Q: The target is nucleoside diphosphate kinase from Methanocorpusculum labreanum: MERTFVMIKPDGVQRGLVGEILSRFENKGFKIVAGKFGVLAESIVDKHYEEHLAKPFYPGMKAYITSGPVFRFVLEGDNVVATVRKMNGATNPTEANPGTIRGDYALSIGKNVIHAADSPESAAREIGIHFTPAELVSYTKIDESELYE

The starting design is an 85-residue minibinder: GEVELVLEKRKLGKYNKVLTLIFDDEVFELYFSDDVEKAFKFANYIISLLEARENGEVSDDEAEEILSALMRMALLQGVLVREIQ

This is the structural model for those sequences.
């Protein structure tokens, strides 16, 4: 079953959107298999954004990402990578449809609330950076027979 | 691409100065009050991001995400960034 990495950014946490966002994914039928709340360690941010370490904008970007707590979690389900990105909506909230997270909860490109991995390959990489194997939980939801054929 | 920076007095709410950044056809206004060095710092961050996008070092989607982070951090440090359409 496919898995993806999702992170509610510091602005999403400060706006009190963690519970709302999680409920959207659970109502869709996705299974939560890991989650943790906290301020990111600088070493984790450096690994996640390794390709940008030498770029002049990186200190500003890193300062924002480490400016407050985030909620990181892993979702499991069929086509979860693409589906979660669709549920997030366009990065620019003025282009994000109503019913998407950004379309419903974001007003400007500078306050876009949420991050999700952009491909199955990126999802595997990001899960490995942010979670140990022991933090990923294998279990069967009681309602799986009502979600899948 | 071609870069121009213009600093001028302009009032918007609590802000009393604007640093206008022009990168080719893209225009950003960075409003601030007292800290001109911080305004130039964030302008330089934005310039470097736009150059990375132009050079293919970041995708358009990734550039939008990074721009969002820079604009948010600027605001927390007293610099309001507006992208002008």
């Amino acid at each position: 079953m496919e898995r993806t990495f999702v992170m509610i950014k510091p602005d999403g946490v400060q706006r009190g959107l963690v519970g709302e966002i999680l409920s959207r994914f659970e109502n869709k039928g996705f299974k939560i298999v890991a989650g943790k709340f906290g301020v990111l360690a600088e070493s984790i941010v450096d690994k996640h954004y390794e390709e940008h370490l030498a770029k002049p904008f990186y200190p500003g970007m890193k300062a924002y990402i480490t400016s407050g707590p985030v909620f990181r979690f892993v979702l499991e389900g069929d086509n979860v990578v693409a589906t979660v990105r669709k549920m997030n909506g366009a990065t620019n909230p003025t282009e994000a449809n109503p019913g998407t997270i950004r379309g419903d909860y974001a007003l400007s490109i500078g306050k876009n609330v949420i991050h999700a991995a952009d491909s199955p390959e990126s999802a595997a990489r990001e899960i490995g950076i942010h979670f140990t194997p022991a933090e990923l939980v294998s279990y069967t939801k009681i309602d799986e027979s009502e979600l899948y054929e | 691409g071609e870069v121009e920076l213009v600093l001028e007095k302009r009032k918007l709410g609590k802000y009393n100065k604007v640093l206008t950044l022009i990168f080719d056809d893209e225009v950003f206004e960075l409003y601030f009050s007292d800290d001109v060095e911080k305004a130039f710092k964030f302008a330089n961050y934005i310039i470097s991001l736009l150059e990375a996008r132009e050079n293919g070092e970041v995708s358009d989607d990734e550039a939008e995400e990074i721009l969002s982070a820079l604009m948010r951090m600027a605001l927390l440090q007293g610099v309001l960034v507006r992208e002008i359409q």

How does it sit on the target?

A: The structures and outcomes here are all computed predictions, untested by experiment. The binder's first helix lays Y45, S48 and L49 against the target's F57. Its second helix does most of the rest: D61 and E65 form salt bridges with target R85 and K9, I66 and L70 meet target F57, S68 hydrogen-bonds to the backbone of target I109, and A69, R72 and M73 gather around target Y64.

Q: Does E64D+E65R+S68T+A69V improve or worsen binding?

A: It greatly worsens predicted binding. No reliable pose emerges, so the cause is uncertain. One suspect is binder R65, which puts a positive charge where glutamate pairs with target K9 and hydrogen-bonds to target H115. The starting design remains the incumbent, the best so far and the base for the next variant.

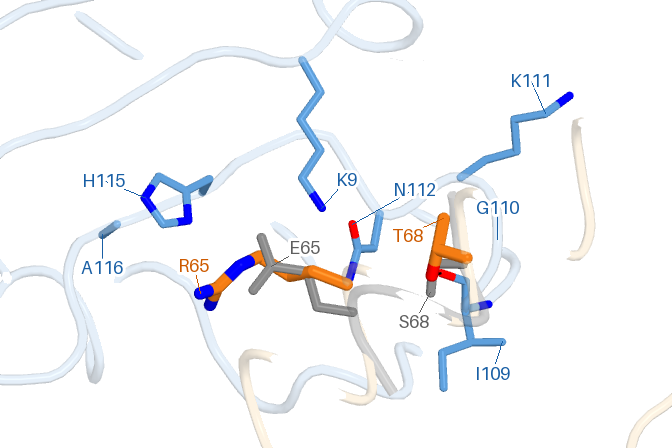
E65R and S68T, with old side chains gray, new ones orange, and target residues including K9, I109 and H115 blue. These views use one predicted model apiece and draw its polar contacts as dashes; some don't hold up in repeat predictions, and the text doesn't count them.

Q: Does E57I+S68V+R72I+L75Q impair binding?

A: Yes, modelled binding is impaired, and the binder cannot be placed with confidence. Valine lacks the hydroxyl that binder S68 offers the backbone of target I109, which may contribute.

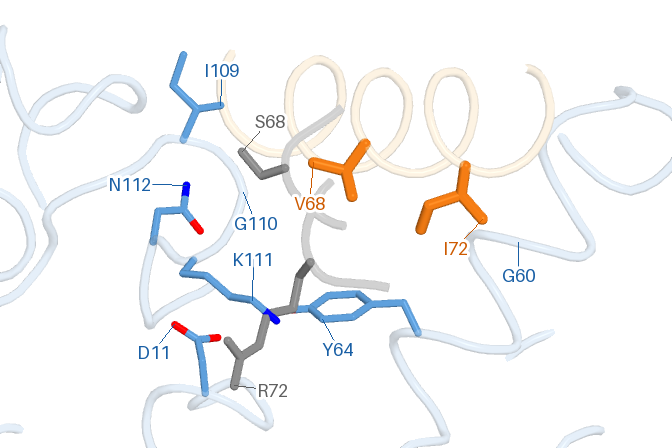
S68V and R72I near target Y64, I109 and K111.

Q: Is complex formation favoured or disfavoured by A69M+M73N?

A: Strongly favoured, in the prediction. On the second helix, binder A69 touches only target Y64, whereas methionine also reaches target Y49 and M61, plausibly filling spare room. Binder N73 gives up target A63 but keeps Y64 and hydrogen-bonds to the G60 backbone. Either substitution could be responsible, and both carry forward.

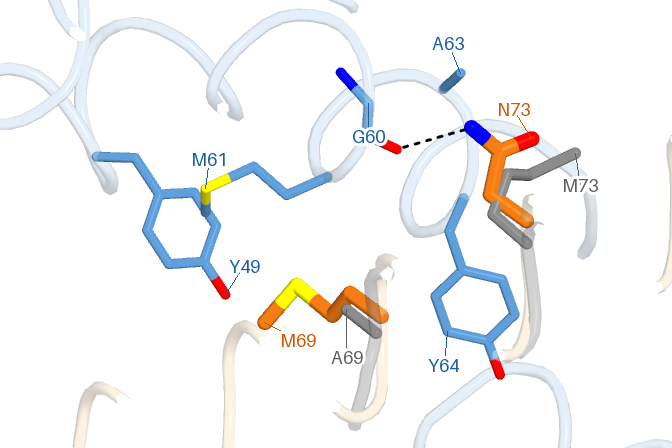
A69M and M73N among target Y49, G60, M61 and Y64.

Q: What does L49P+I66V do to affinity?

A: It sharply lowers predicted affinity, leaving no dependable pose. Both original residues lie against target F57. Proline probably disturbs the binder's first helix, while valine shortens a hydrophobic side chain on the second.

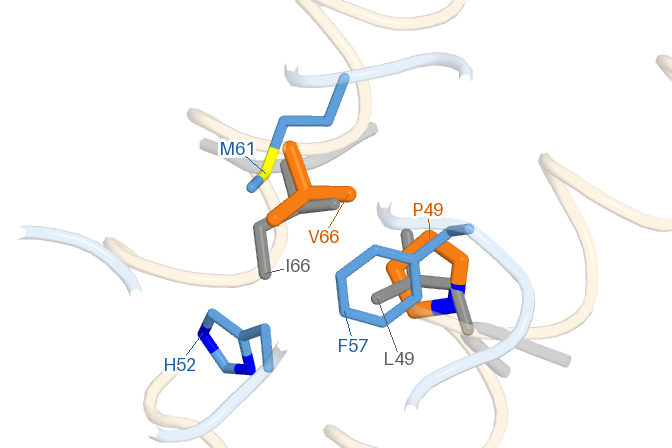
L49P and I66V beside target H52, F57 and M61.

Q: Does the Y45W+D61T variant hold on as well as the incumbent?

A: Yes, about as well, by prediction. Binder W45 keeps target F57 and G60, adds P59 and hydrogen-bonds to the P56 backbone, while binder T61 loses the salt bridge to target R85. The effects may cancel, or both may be small. Neither substitution is kept.

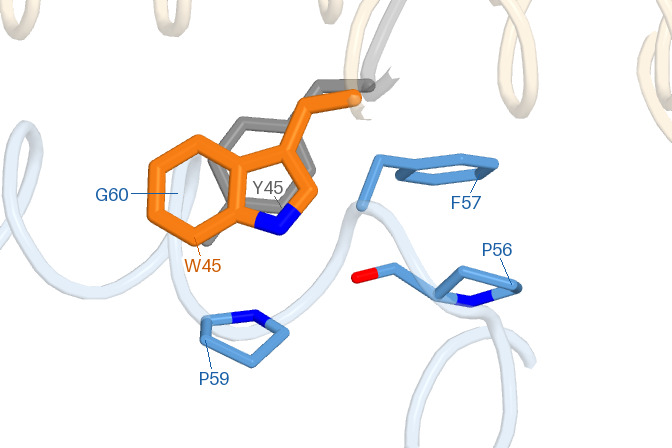
Y45W beside target P56, F57, P59 and G60.

Q: Is D61S+E62A+L70N+R72E bad news for binding?

A: Yes, very bad news for predicted binding. Without a trustworthy pose, I can only infer a cost from removing the binder's partners for target R85 and H52 and making its hydrophobic L70 polar.

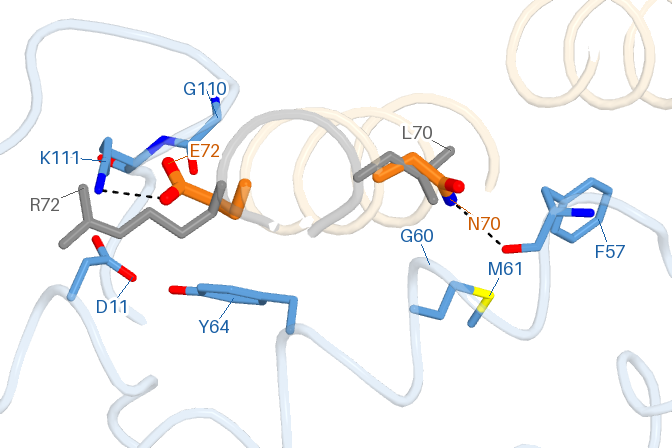
L70N and R72E near target G60, M61, Y64 and K111.

Q: Can you tell me whether M69D+L76Q improves or worsens binding?

A: It improves predicted binding. Binder D69 gives up target Y49 but forms a salt bridge with K9, so this site seems to accept an acid as well as methionine. Further along the helix, binder Q76 stays against target Y64 and adds a hydrogen bond to target S67. Binder E65 also gains a salt bridge to target R102. This variant becomes the incumbent.

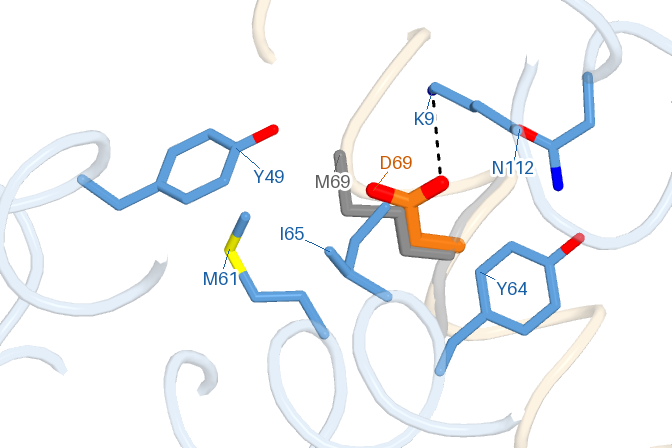
M69D among target K9, Y49, M61 and Y64.

Q: Is binding impaired by E62K+E64D+E65D+S68T?

A: Yes, severely, in the model. Binder K62 replaces a like-charge approach to target E51 with salt bridges to E51 and D118, but loses target H52. The shorter binder D65 trades target R102 and H115 for a hydrogen bond to N112. Those losses may outweigh the new charge pairs.

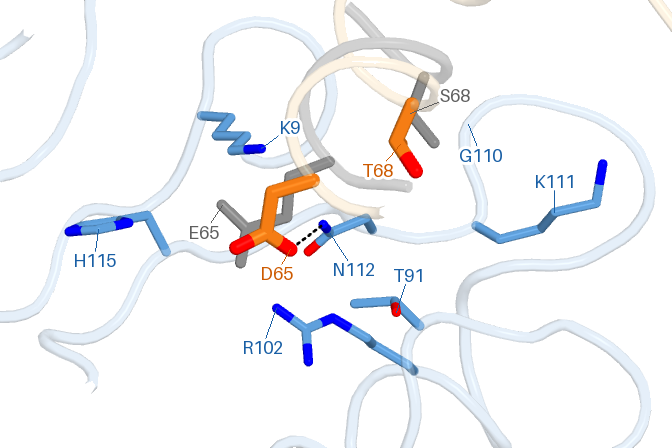
E65D and S68T near target R102, G110, N112 and H115.

Q: Does D61E+E64I+R72M+N73L favour or disfavour the complex?

A: It is predicted to favour it. Binder E61 keeps the salt bridge to target R85 and adds a hydrogen bond to T91. Binder I64 rests on target T91, N92 and I109, where glutamate only grazes T91. Binder M72 extends beyond target Y64 to D11 and G110, and binder L73 exchanges a backbone hydrogen bond for packing against target G60, A63 and Y64. Broader nonpolar contact is a plausible reason, though no substitution is isolated. All four carry forward.

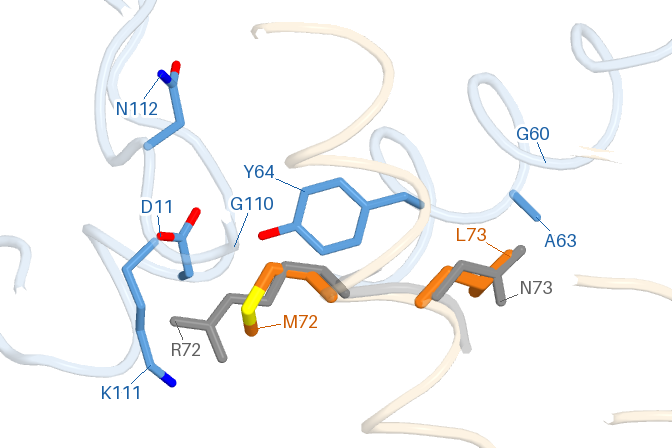
R72M and N73L beside target D11, G60, A63 and Y64.

Q: How does L49F+M71H affect affinity?

A: Computed affinity falls steeply. Binder F49 still meets target F57, but binder H71 loses methionine's hold on target I109 and G110. That loop may suit a flexible, nonpolar side chain better than a polar ring.

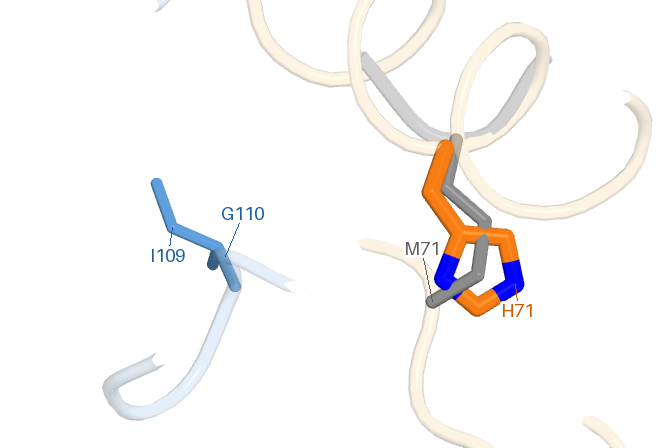
M71H beside target I109 and G110.

Q: Does the S68D+M72Y variant still hold on as well?

A: No, it is expected to hold less well. Binder D68 hydrogen-bonds to the backbone of target G110, K111 and N112, but brings its charge near target D11. Binder Y72 swaps target G110 for I109, and binder M71 loses both. Repulsion and displaced packing could each contribute.

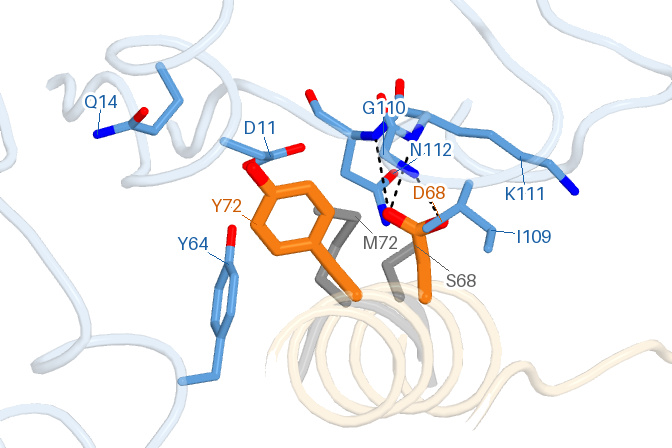
S68D and M72Y among target D11, Y64, G110 and N112.

Q: Is E61P+L70G bad news for the interface?

A: Yes, predicted binding is much weaker. Binder P61 loses the links to target R85 and T91, keeping only a faint touch on T91, and binder G70 no longer meets target G60. Both residues can also destabilise a helix.

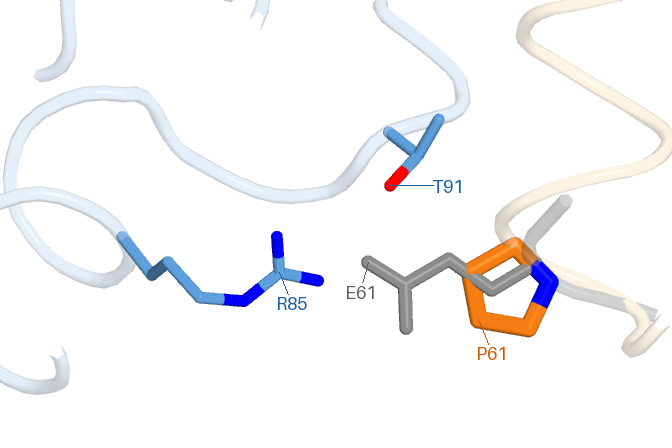
E61P beside target R85 and T91.

Q: Is binding better or worse with S68Q+L70F?

A: Worse, as modelled. Binder F70 adds target F57 and M61 to its contact with G60, but binder Q68 loses the hydrogen bond to target I109 and the packing on G110. Serine's small size may be what lets it fit that loop.

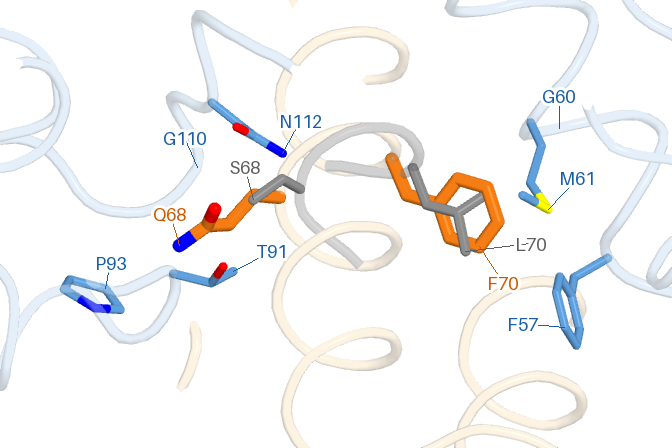
S68Q and L70F near target F57, M61, G110 and N112.

Q: Does E61H+L70I+M72F+Q76W impair binding?

A: Yes, predicted binding suffers heavily. Binder F72 and W76 reach target K111 and P10 respectively, but W76 drops the hydrogen bond to target S67. Binder H61 loses the salt bridge to target R85, and binder I70 comes off target G60. The added aromatic surface apparently fails to compensate.

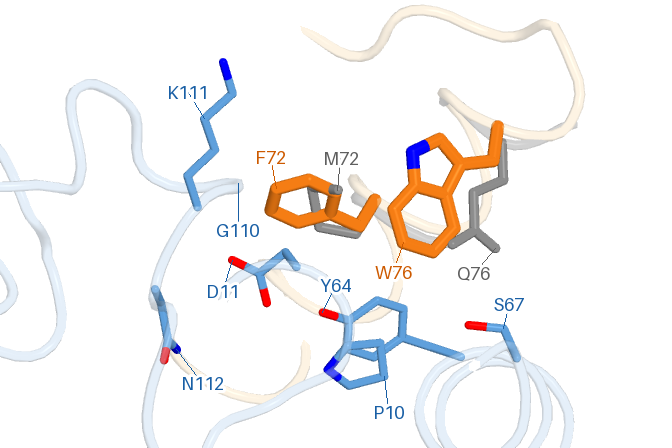
M72F and Q76W among target P10, D11, Y64 and S67.

Q: Is complex formation favoured or disfavoured by L49I+Q76H?

A: Disfavoured, in the prediction. Binder H76 trades target Y64 and S67 for a hydrogen bond to D11. Binder I49 keeps target F57, but its neighbour S48 loses the hydrogen bond to that residue's backbone. Either change could matter.

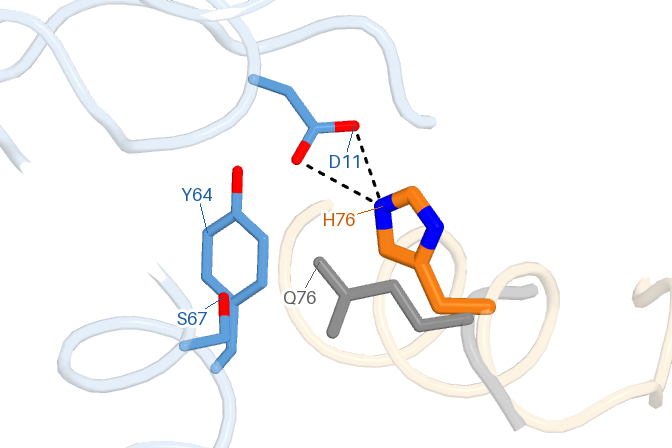
Q76H beside target D11, Y64 and S67.

Q: What happens to affinity with S48G+I66L?

A: Predicted affinity drops a long way. Binder G48 has no hydroxyl for the backbone of target F57, and binder L66 keeps F57 but loses target M61. Binder E65 also parts from target R102, suggesting that the disturbance spreads.

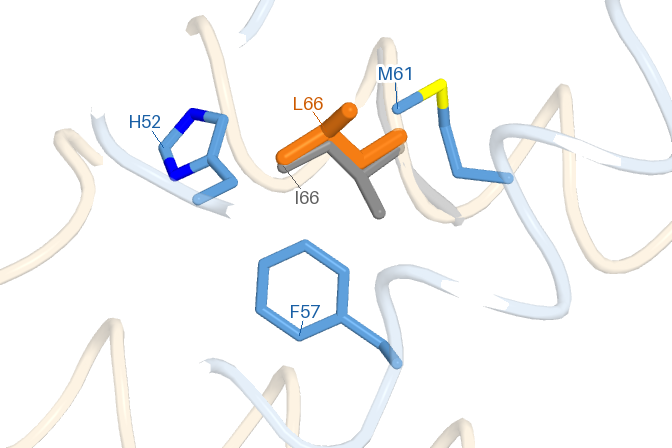
I66L near target H52, F57 and M61.

Q: Does Y45Q+L49W+E62T+D69Y hold the target as well as the incumbent does?

A: No, its modelled hold is far weaker, with no credible pose. Tyrosine cannot replace binder D69's salt bridge to target K9 and may be too bulky, but the changes facing target F57 and H52 could matter too.

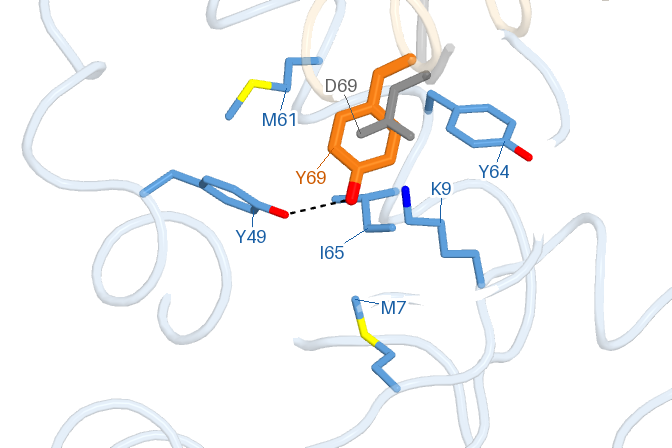
D69Y among target K9, Y49, M61 and Y64.

Q: Would I66S+E83D be bad news for binding?

A: Yes, the predicted loss is large. Binder S66 only brushes target F57 and M61, where isoleucine packs against both, and binder E62 loses its hydrogen bond to target H52. Binder position 83, on a strand, scarcely reaches target I109 with either acid, so I66S is the likelier cause.

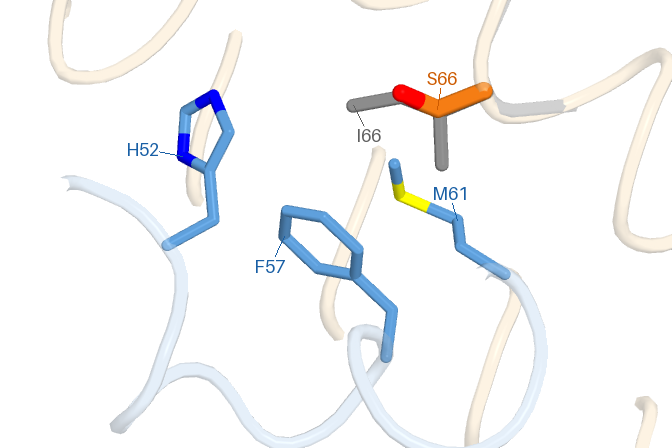
I66S beside target H52, F57 and M61.

Q: Which design comes out best overall?

A: The one carrying D61E+E64I+A69D+R72M+M73L+L76Q relative to the start. Its predicted binding is far better, and its interface is modelled with confidence: GEVELVLEKRKLGKYNKVLTLIFDDEVFELYFSDDVEKAFKFANYIISLLEARENGEVSDEEAIEILSDLMMLALQQGVLVREIQ

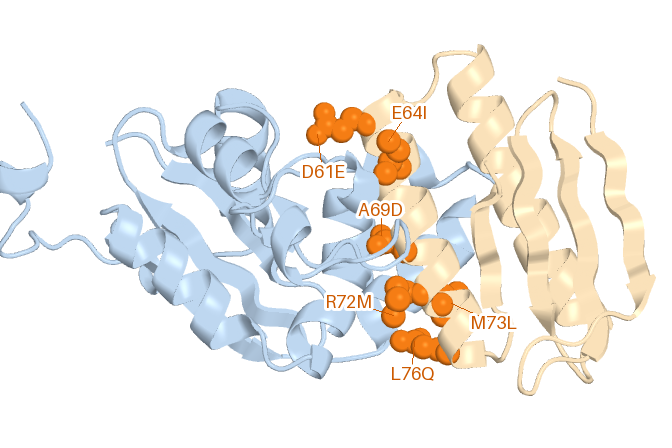
The final complex, with the target pale blue, the binder pale orange and side chains that differ from the start as orange spheres.

Q: What does this target want from a binder?

A: The predictions favour acids along the binder's second helix, with E61, E65 and D69 facing target R85, R102 and K9. Position 69 also does well with methionine, and the salt bridge at 61 can be lost in an otherwise altered variant without a net cost.

Around those acids, they favour aliphatic side chains: binder L49, I66 and L70 on the target's F57 to M61 stretch, binder I64 and M71 on target I109, and binder M72 and L73 on target Y64. Binder Y45 adds a ring against target F57, where tryptophan also looks tolerable. Binder S48 and S68 supply small hydroxyls for the target backbone, and binder E62 and Q76 hydrogen-bond to target H52 and S67.

They disfavour proline or glycine in the binder's helices, shortening or reversing the charge of E65, enlarging S68, and replacing L49, I66 or L70, even with similar residues. Because the substitutions come in groups, each of these preferences remains an inference.